Student: The target is a TPM domain-containing protein from Tepidimonas: MGWATHLRRWARHLMLDERASRRWLDDTAAERLRRRIEASEAHHRGEIRVCVEASLPLRWLWPPADDAALAARVRERALAWFGRLRVWDTEDNAGVLIYLLLAERAIEIVADRGLARRVPPADWDAALQALRDGLRHGPPEAALARAIDTVDGWLRHHFPSASDRPNPNELPDGVVRV

The starting minibinder, 71 residues long, is: MLIKSPEFSRGLIKFIKEQGAELNLGDDEDGFRFQAKFLSDDEYLLFIFDKNGKQLFKFRLTPDYLEKEPN

Folding the sequences together gives this model.
């Protein structure tokens, strides 16, 4: 990749900051999604998190990368957010992160091993494609809501709560927009 | 904003020296334009403009870092 291409990519990432994430998914949409996740988590032992990141810092873009190498870095970035947001912190390894990188129009779904072992790779691919299509053709909130519902269905099936007793001491974290 | 990446900074300086003071990178979807103004030995001001000519960013570029300057 030549310097001209790298500079254009770098400038695109500089243009997008947290304000872009908040414009892309506003406070009311984010709160409706948070409540959707909260309602889901009353019925299963897993955790669902959503992270919308506007762009990558330079250290994630350098050295210049072709499309495959950049995709690998985006996956690594999603894994770092999975760790930072403590999505691993579930009893049954049933956490899922839905990660979006706006500057690259990239989507990553990171699932902990408990759920990943129980849901076939083809189903993860279908969920990813459905989210991508929904984001291309409609409002982000609606596409993310459908992705949350898909993961909710898997979590309710494989990791149901023992009863309808909610956990009043646990508040789900909101949609992260950075 | 301070970006400490000597490999990036030195590579960019080398590229600027090879291309001259103004970095017209051709058309792309975003239409960004770059301009480099010589300050001193291996120090430049790097400007980034949008397709309409609006200045988006100004950086002080040295071999060791880029630092965002006020527009």
């Amino acid at each position: 990749m030549g310097w001209a291409t790298h500079l254009r990519r770098w400038a695109r990432h500089l243009m997008l900051d947290e304000r872009a994430s908040r414009r892309w998914l506003d406070d009311t949409a984010a709160e409706r999604l948070r409540r959707r996740i909260e309602a889901s988590e009353a019925h299963h032992r897993g955790e669902i998190r959503v992270c919308v990141e506007a762009s990558l810092p330079l250290r994630w873009l350098w050295p210049p990368a072709d499309d495959a190498a950049l995709a690998a870095r985006v996956r690594e970035r999603a894994l770092a957010w999975f760790g930072r947001l403590r999505v691993w912190d579930t009893e049954d390894n049933a956490g899922v992160l839905i990660y979006l990188l706006l500057a690259e129009r990239a989507i990553e779904i990171v699932a902990d091993r408990g759920l990943a072992r129980r849901v076939p790779p083809a189903d993860w691919d279908a969920a990813l494609q459905a989210l991508r299509d929904g984001l291309r053709h409609g409002p982000p909130e609606a596409a993310l809501a459908r992705a949350i519902d898909t993961v909710d269905g898997w979590l309710r099936h494989h990791f149901p709560s023992a009863s309808d007793r909610p956990n009043p001491n646990e508040l789900p974290d909101g949609v992260v927009r950075v | 904003m301070l970006i400490k990446s000597p490999e990036f900074s030195r590579g960019l300086i080398k590229f600027i020296k090879e291309q001259g003071a103004e970095l017209n990178l051709g058309d792309d979807e975003d239409g960004f334009r770059f301009q480099a103004k010589f300050l001193s030995d291996d120090e430049y001001l790097l400007f980034i403009f949008d397709k309409n000519g609006k200045q988006l960013f100004k950086f002080r570029l040295t071999p060791d870092y880029l630092e965002k300057e006020p527009n």

Where do they meet?

Tutor: All structures and outcomes here come from computation, not measurement. The binder covers a largely hydrophobic target helix face bearing Trp3, Leu7, Trp10, Ala11, Leu14 and Met15, along with nearby Leu58 and Trp62. Its first helix lies against the Trp3 end and its strands cover the rest, while its Asp28 and Asp30 form salt bridges with target Arg8 and Arg12.

Student: Should I prioritize Glu7→Leu + Phe8→Leu + Phe59→Trp when choosing binders to make?

Tutor: No, predicted binding falls sharply, and the start remains the current lead. There, the binder's helical Phe8 nestles among target Trp3, His6, Trp10, Leu58 and Trp62. Binder Glu7 meets target Trp62, and strand residue Phe59 meets target Trp10 and Leu14. The variant has no reliable pose, but leucine may underfill Phe8's aromatic pocket.

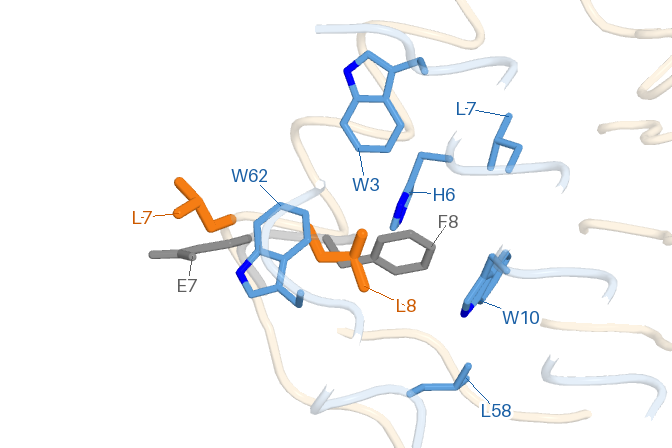
Binder Phe8→Leu + Glu7→Leu near target Trp3, Trp10 and Trp62, with old side chains gray, new ones orange and target residues blue. Here and below, any dashes link polar atoms that lie close in one sampled model; a bond that most other predictions lack is treated as absent in the text.

Student: If we make Leu46→Ala + Phe57→Leu, do we lose affinity?

Tutor: Yes, predicted affinity falls. Both are strand positions. Alanine gives up Leu46's contact with target Trp10, while Leu57 keeps target Leu14 and adds Met15. The binder also shifts, and its Phe8 loses target Trp3 and His6, so the cost may extend beyond the edited positions.

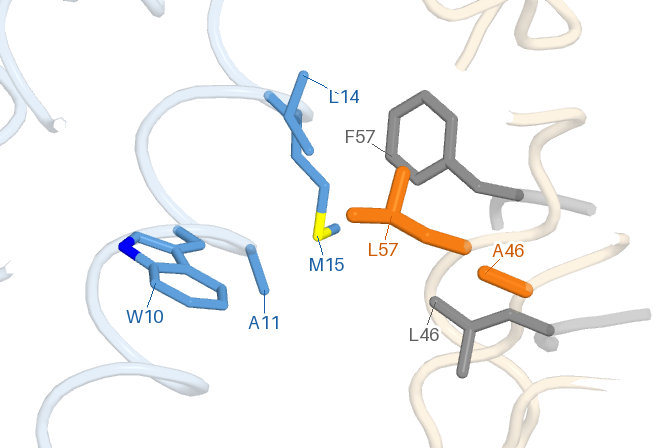
Binder Phe57→Leu + Leu46→Ala with target Trp10, Leu14 and Met15.

Student: Is Leu2→Ile + Ser5→Leu + Glu22→Lys likely to make the binder stickier?

Tutor: Yes, it is predicted to be stickier, and it becomes the current lead, carrying all three loop edits forward. Binder Ser5 only grazes target Trp62, whereas Leu5 rests against target Leu58 and Arg59. Positions 2 and 22 make no lasting contact, so added hydrophobic burial by Leu5 is the likeliest explanation, though it isn't tested alone.

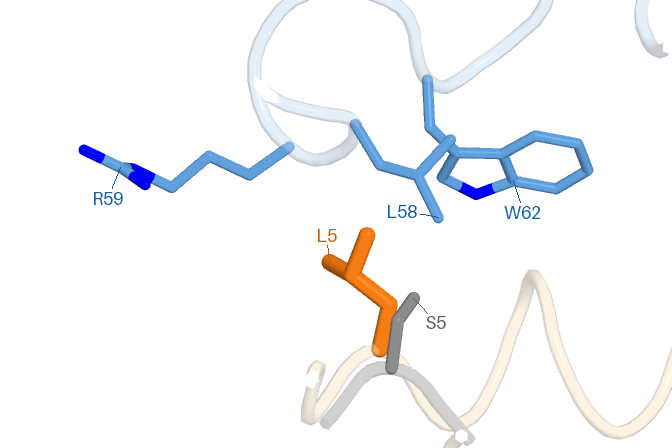
Binder Ser5→Leu with target Leu58, Arg59 and Trp62.

Student: Does Ile48→Thr + Phe57→Trp deserve priority?

Tutor: No, computed binding drops steeply. On the binder's strands, Trp57 keeps target Leu14 and Met15 and adds Ala11. Ile48 brushes target Trp10, Ala11 and Leu14, but Thr48 brushes only Ala11, and binder Phe8 loses target Leu58. These changes hardly explain so large a drop, though polar threonine may suit the greasy surroundings poorly.

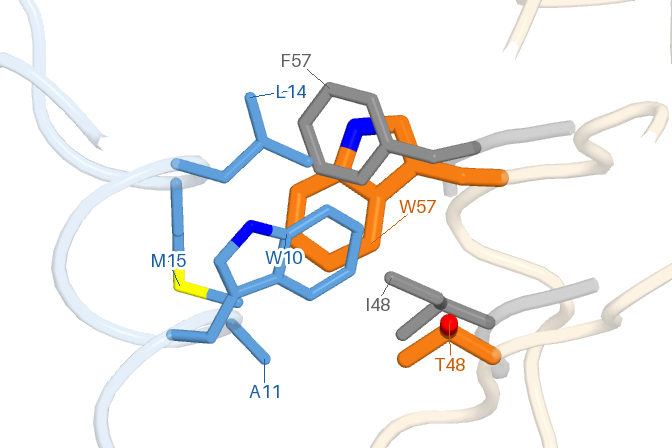
Binder Phe57→Trp + Ile48→Thr with target Ala11, Leu14 and Met15.

Student: Would Leu5→Ala + Phe32→Trp + Ile48→Tyr cost affinity?

Tutor: Yes, a great deal in the prediction, and no dependable pose emerges. Alanine removes most of the side chain that reaches target Leu58 and Arg59. Binder strand residue Phe32 already lies against target Ala11, Arg12 and Met15, so enlarging both it and position 48 may crowd that helix.

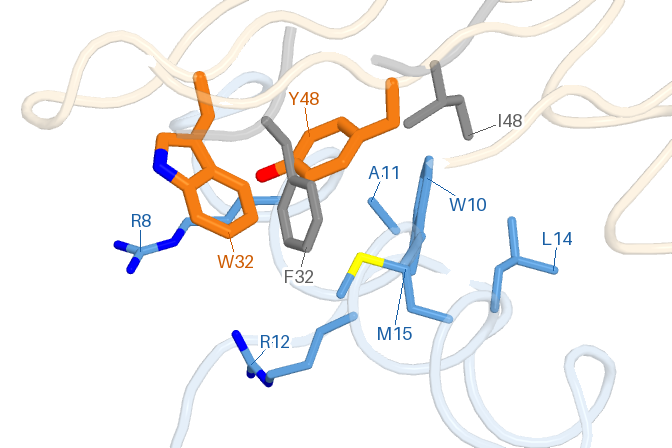
Binder Phe32→Trp + Ile48→Tyr with target Ala11, Arg12 and Met15.

Student: Should I expect a stickier binder from Phe15→Leu + Phe34→Leu + Phe57→Leu?

Tutor: No, it is predicted to be far less sticky. In the current lead, these rings meet target Trp3, Leu7, and Leu14 with Met15, respectively. Leucine stays hydrophobic but is smaller, so packing may loosen all along the helix. The variant's placement is too uncertain to check.

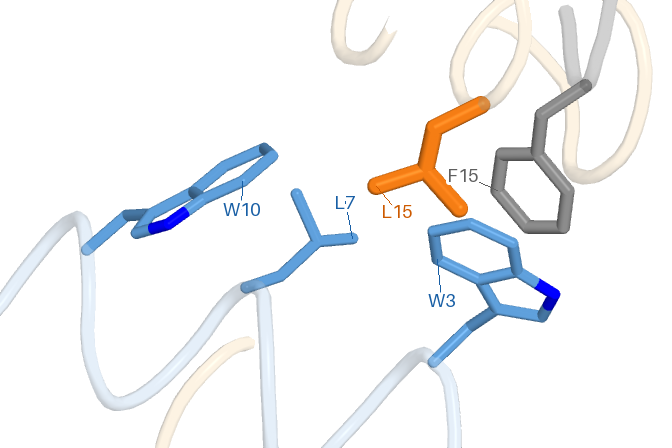
Binder Phe15→Leu with target Trp3, Leu7 and Trp10.

Student: Should Phe34→Met + Glu69→Leu be high on my list?

Tutor: Yes, predicted binding rises, and both edits join the current lead. On the binder's second strand, Met34 keeps phenylalanine's contact with target Leu7 and also reaches Trp10, perhaps because its flexible chain fits against the indole ring. Loop position 69 has no stable contact either way. Binder Asp30 also switches from target Arg12 to Arg8, replacing Asp28's salt bridge.

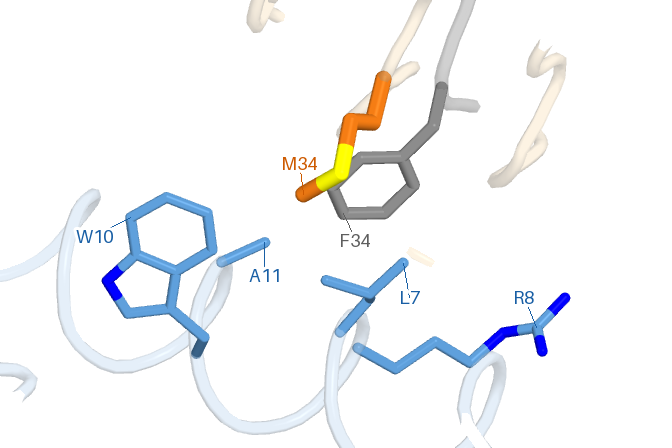
Binder Phe34→Met with target Leu7, Arg8 and Trp10.

Student: Do we lose affinity with Gly31→Tyr + Phe32→Asp + Phe59→Tyr?

Tutor: Yes, modelled affinity falls heavily. Binder loop residue Gly31 only skims target Met15, while Tyr31 covers Ala11, Arg12 and Met15. Tyr59 retains target Trp10 and Leu14. But Asp32 loses Phe32's contacts with target Arg8, Ala11 and Met15, and Asp30's salt bridge disappears. A short, charged side chain probably fits this mostly nonpolar patch badly.

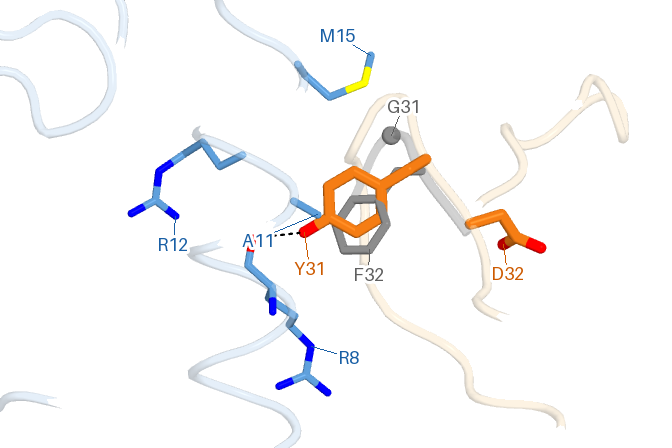
Binder Gly31→Tyr + Phe32→Asp with target Arg8, Ala11 and Met15.

Student: Is Leu5→Phe + Met34→Thr likely to be stickier?

Tutor: No, it is expected to be much less sticky. Binder Phe5 keeps target Leu58 and Arg59 and adds Trp62, though binder Ile3 loses Leu58. Thr34 still meets target Leu7 but no longer Trp10. I suspect position 34 needs a longer nonpolar side chain, but either edit could contribute.

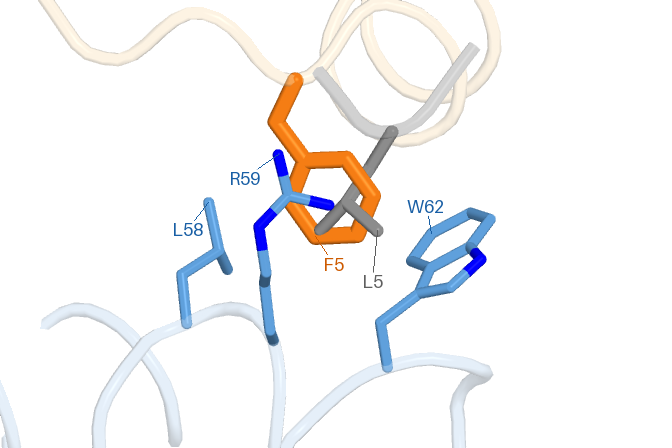
Binder Leu5→Phe with target Leu58, Arg59 and Trp62.

Student: Would you prioritize Phe8→Val + Phe32→Met + Leu56→Ile?

Tutor: No, predicted binding is far weaker, with no trustworthy bound arrangement. The binder gives up one ring among the target's tryptophans and another over target Ala11, while strand position 56, beside target Met15, changes shape. Valine is small and a poor helix former, which may make it costly at position 8.

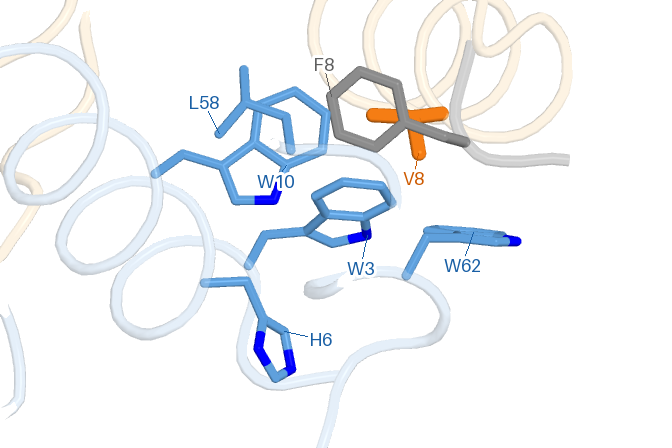
Binder Phe8→Val with target Trp3, Trp10 and Trp62.

Student: If we make Leu12→Pro + Phe57→Tyr + Leu66→Ala, does affinity suffer?

Tutor: Yes, computed affinity plunges, and the pose is unresolved. In the current lead, Leu12 meets target Trp3 and Leu7, Phe57 meets target Leu14, and strand residue Leu66 meets target Trp10. Proline lacks a backbone amide hydrogen and may disrupt the binder's first helix, while alanine probably leaves Trp10 less covered.

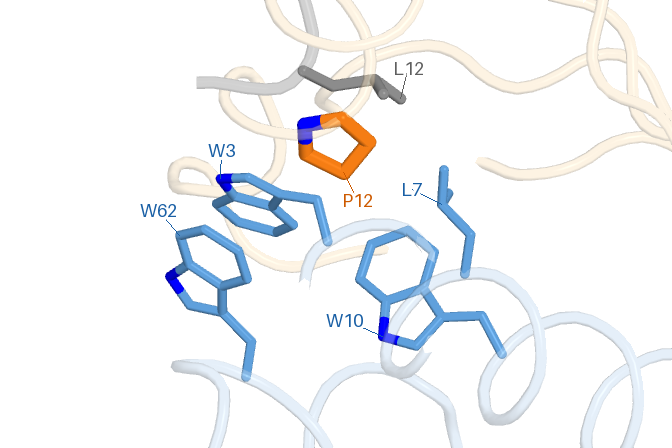
Binder Leu12→Pro with target Trp3 and Leu7.

Student: Might Phe15→Asn + Ile48→Leu make it stickier?

Tutor: No, the prediction is much less sticky, without a settled pose. The binder's helical Phe15 leans on target Trp3, and Ile48 just reaches target Leu14. Small, polar asparagine is probably a poor substitute for a ring beside tryptophan, although the edit at 48 may also matter.

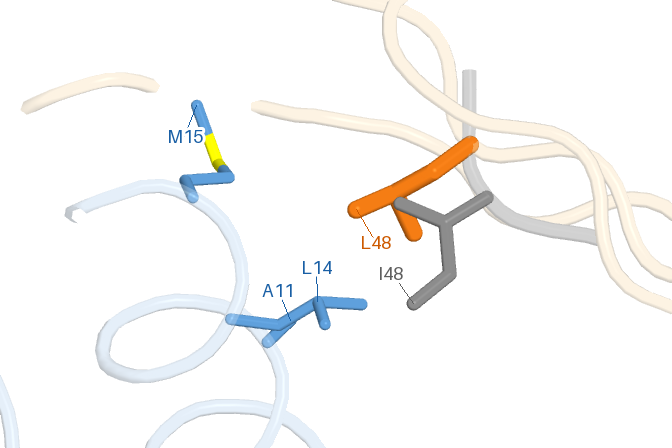
Binder Ile48→Leu with target Ala11, Leu14 and Met15.

Student: Is Ile2→Met + Glu7→Met + Phe32→Leu one to prioritize?

Tutor: No, modelled binding falls a long way. Binder Leu32 keeps target Met15 but loses Arg8 and Ala11, suggesting that it cannot span the patch as phenylalanine does. Met7 touches target Trp62 more lightly than Glu7, and position 2 loses its faint contact with target Arg59.

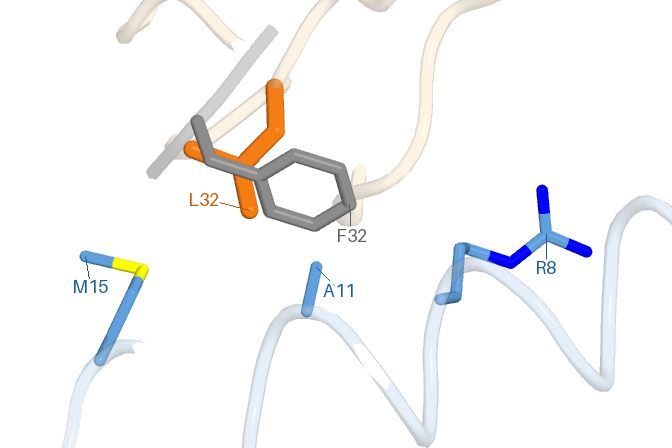
Binder Phe32→Leu with target Arg8, Ala11 and Met15.

Student: Does Phe8→Met + Leu12→Tyr + Ile48→Met sacrifice affinity?

Tutor: Yes, the predicted loss is large. Binder Tyr12 adds target Trp10 and a hydrogen bond to His6, and Met48 settles against target Ala11, Leu14 and Met15. Yet Met8 retains only Trp62 of Phe8's target partners, while binder Leu5 and Leu46 lose target Leu58 and Trp10, respectively. The new contacts apparently cannot compensate.

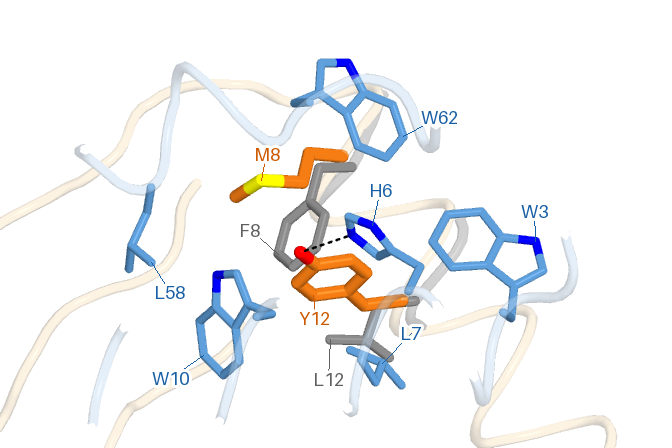
Binder Leu12→Tyr + Phe8→Met with target His6, Trp10 and Trp62.

Student: Is Ile3→Leu + Leu46→Val + Phe59→Lys likely to add stickiness?

Tutor: No, it is computed to be far less sticky, and its placement is uncertain. In the current lead, loop residue Ile3 meets target Leu58, Leu46 meets target Trp10, and Phe59 spans target Trp10 and Leu14. Valine shortens the reach, and lysine may bury a charge against a hydrophobic surface.

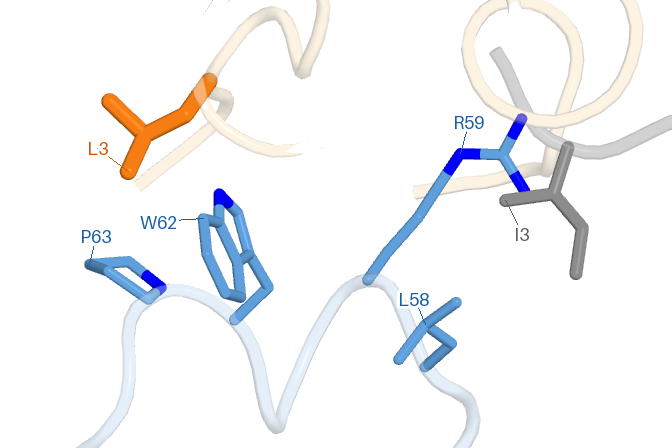
Binder Ile3→Leu, laid onto the current lead's pose, with target Leu58, Arg59 and Trp62.

Student: Which design comes out best overall?

Tutor: The one carrying Leu2→Ile + Ser5→Leu + Glu22→Lys + Phe34→Met + Glu69→Leu, predicted to bind far better than the start: MIIKLPEFSRGLIKFIKEQGAKLNLGDDEDGFRMQAKFLSDDEYLLFIFDKNGKQLFKFRLTPDYLEKLPN

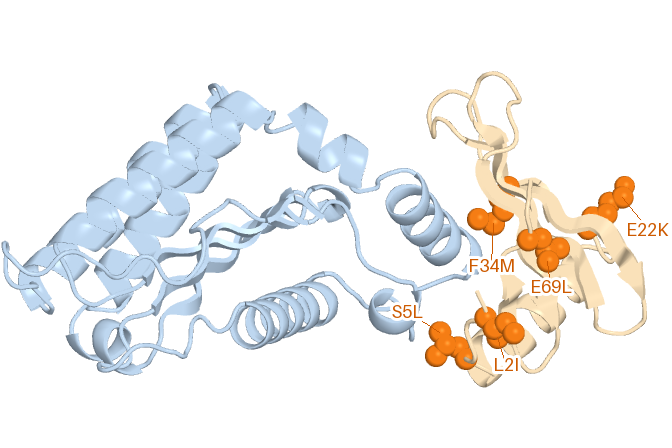
The final complex, with the target pale blue, the binder pale orange and side chains that differ from the start as orange spheres.

Student: What does this target want from a binder?

Tutor: The predictions favor closely fitted hydrophobic cover, though every variant combines edits, so individual roles are inferred. On the binder, they favor phenylalanine at 8 among the target's tryptophans, at 15 beside Trp3, at 32 across Arg8, Ala11 and Met15, and at 57 and 59 around Leu14. They also favor leucine at 5 against target Leu58 and Arg59, and methionine at 34 between target Leu7 and Trp10. Binder Leu12, Leu46 and Leu66 fill out this surface, with Asp30 pairing with target Arg8 at its edge.

They disfavor variants that shrink the rings at 8, 15 or 32, put polar or charged groups on the hydrophobic face, place proline in the first helix, or replace Ile48, despite its light contact. Extra contacts do not appear to help when established packing is lost.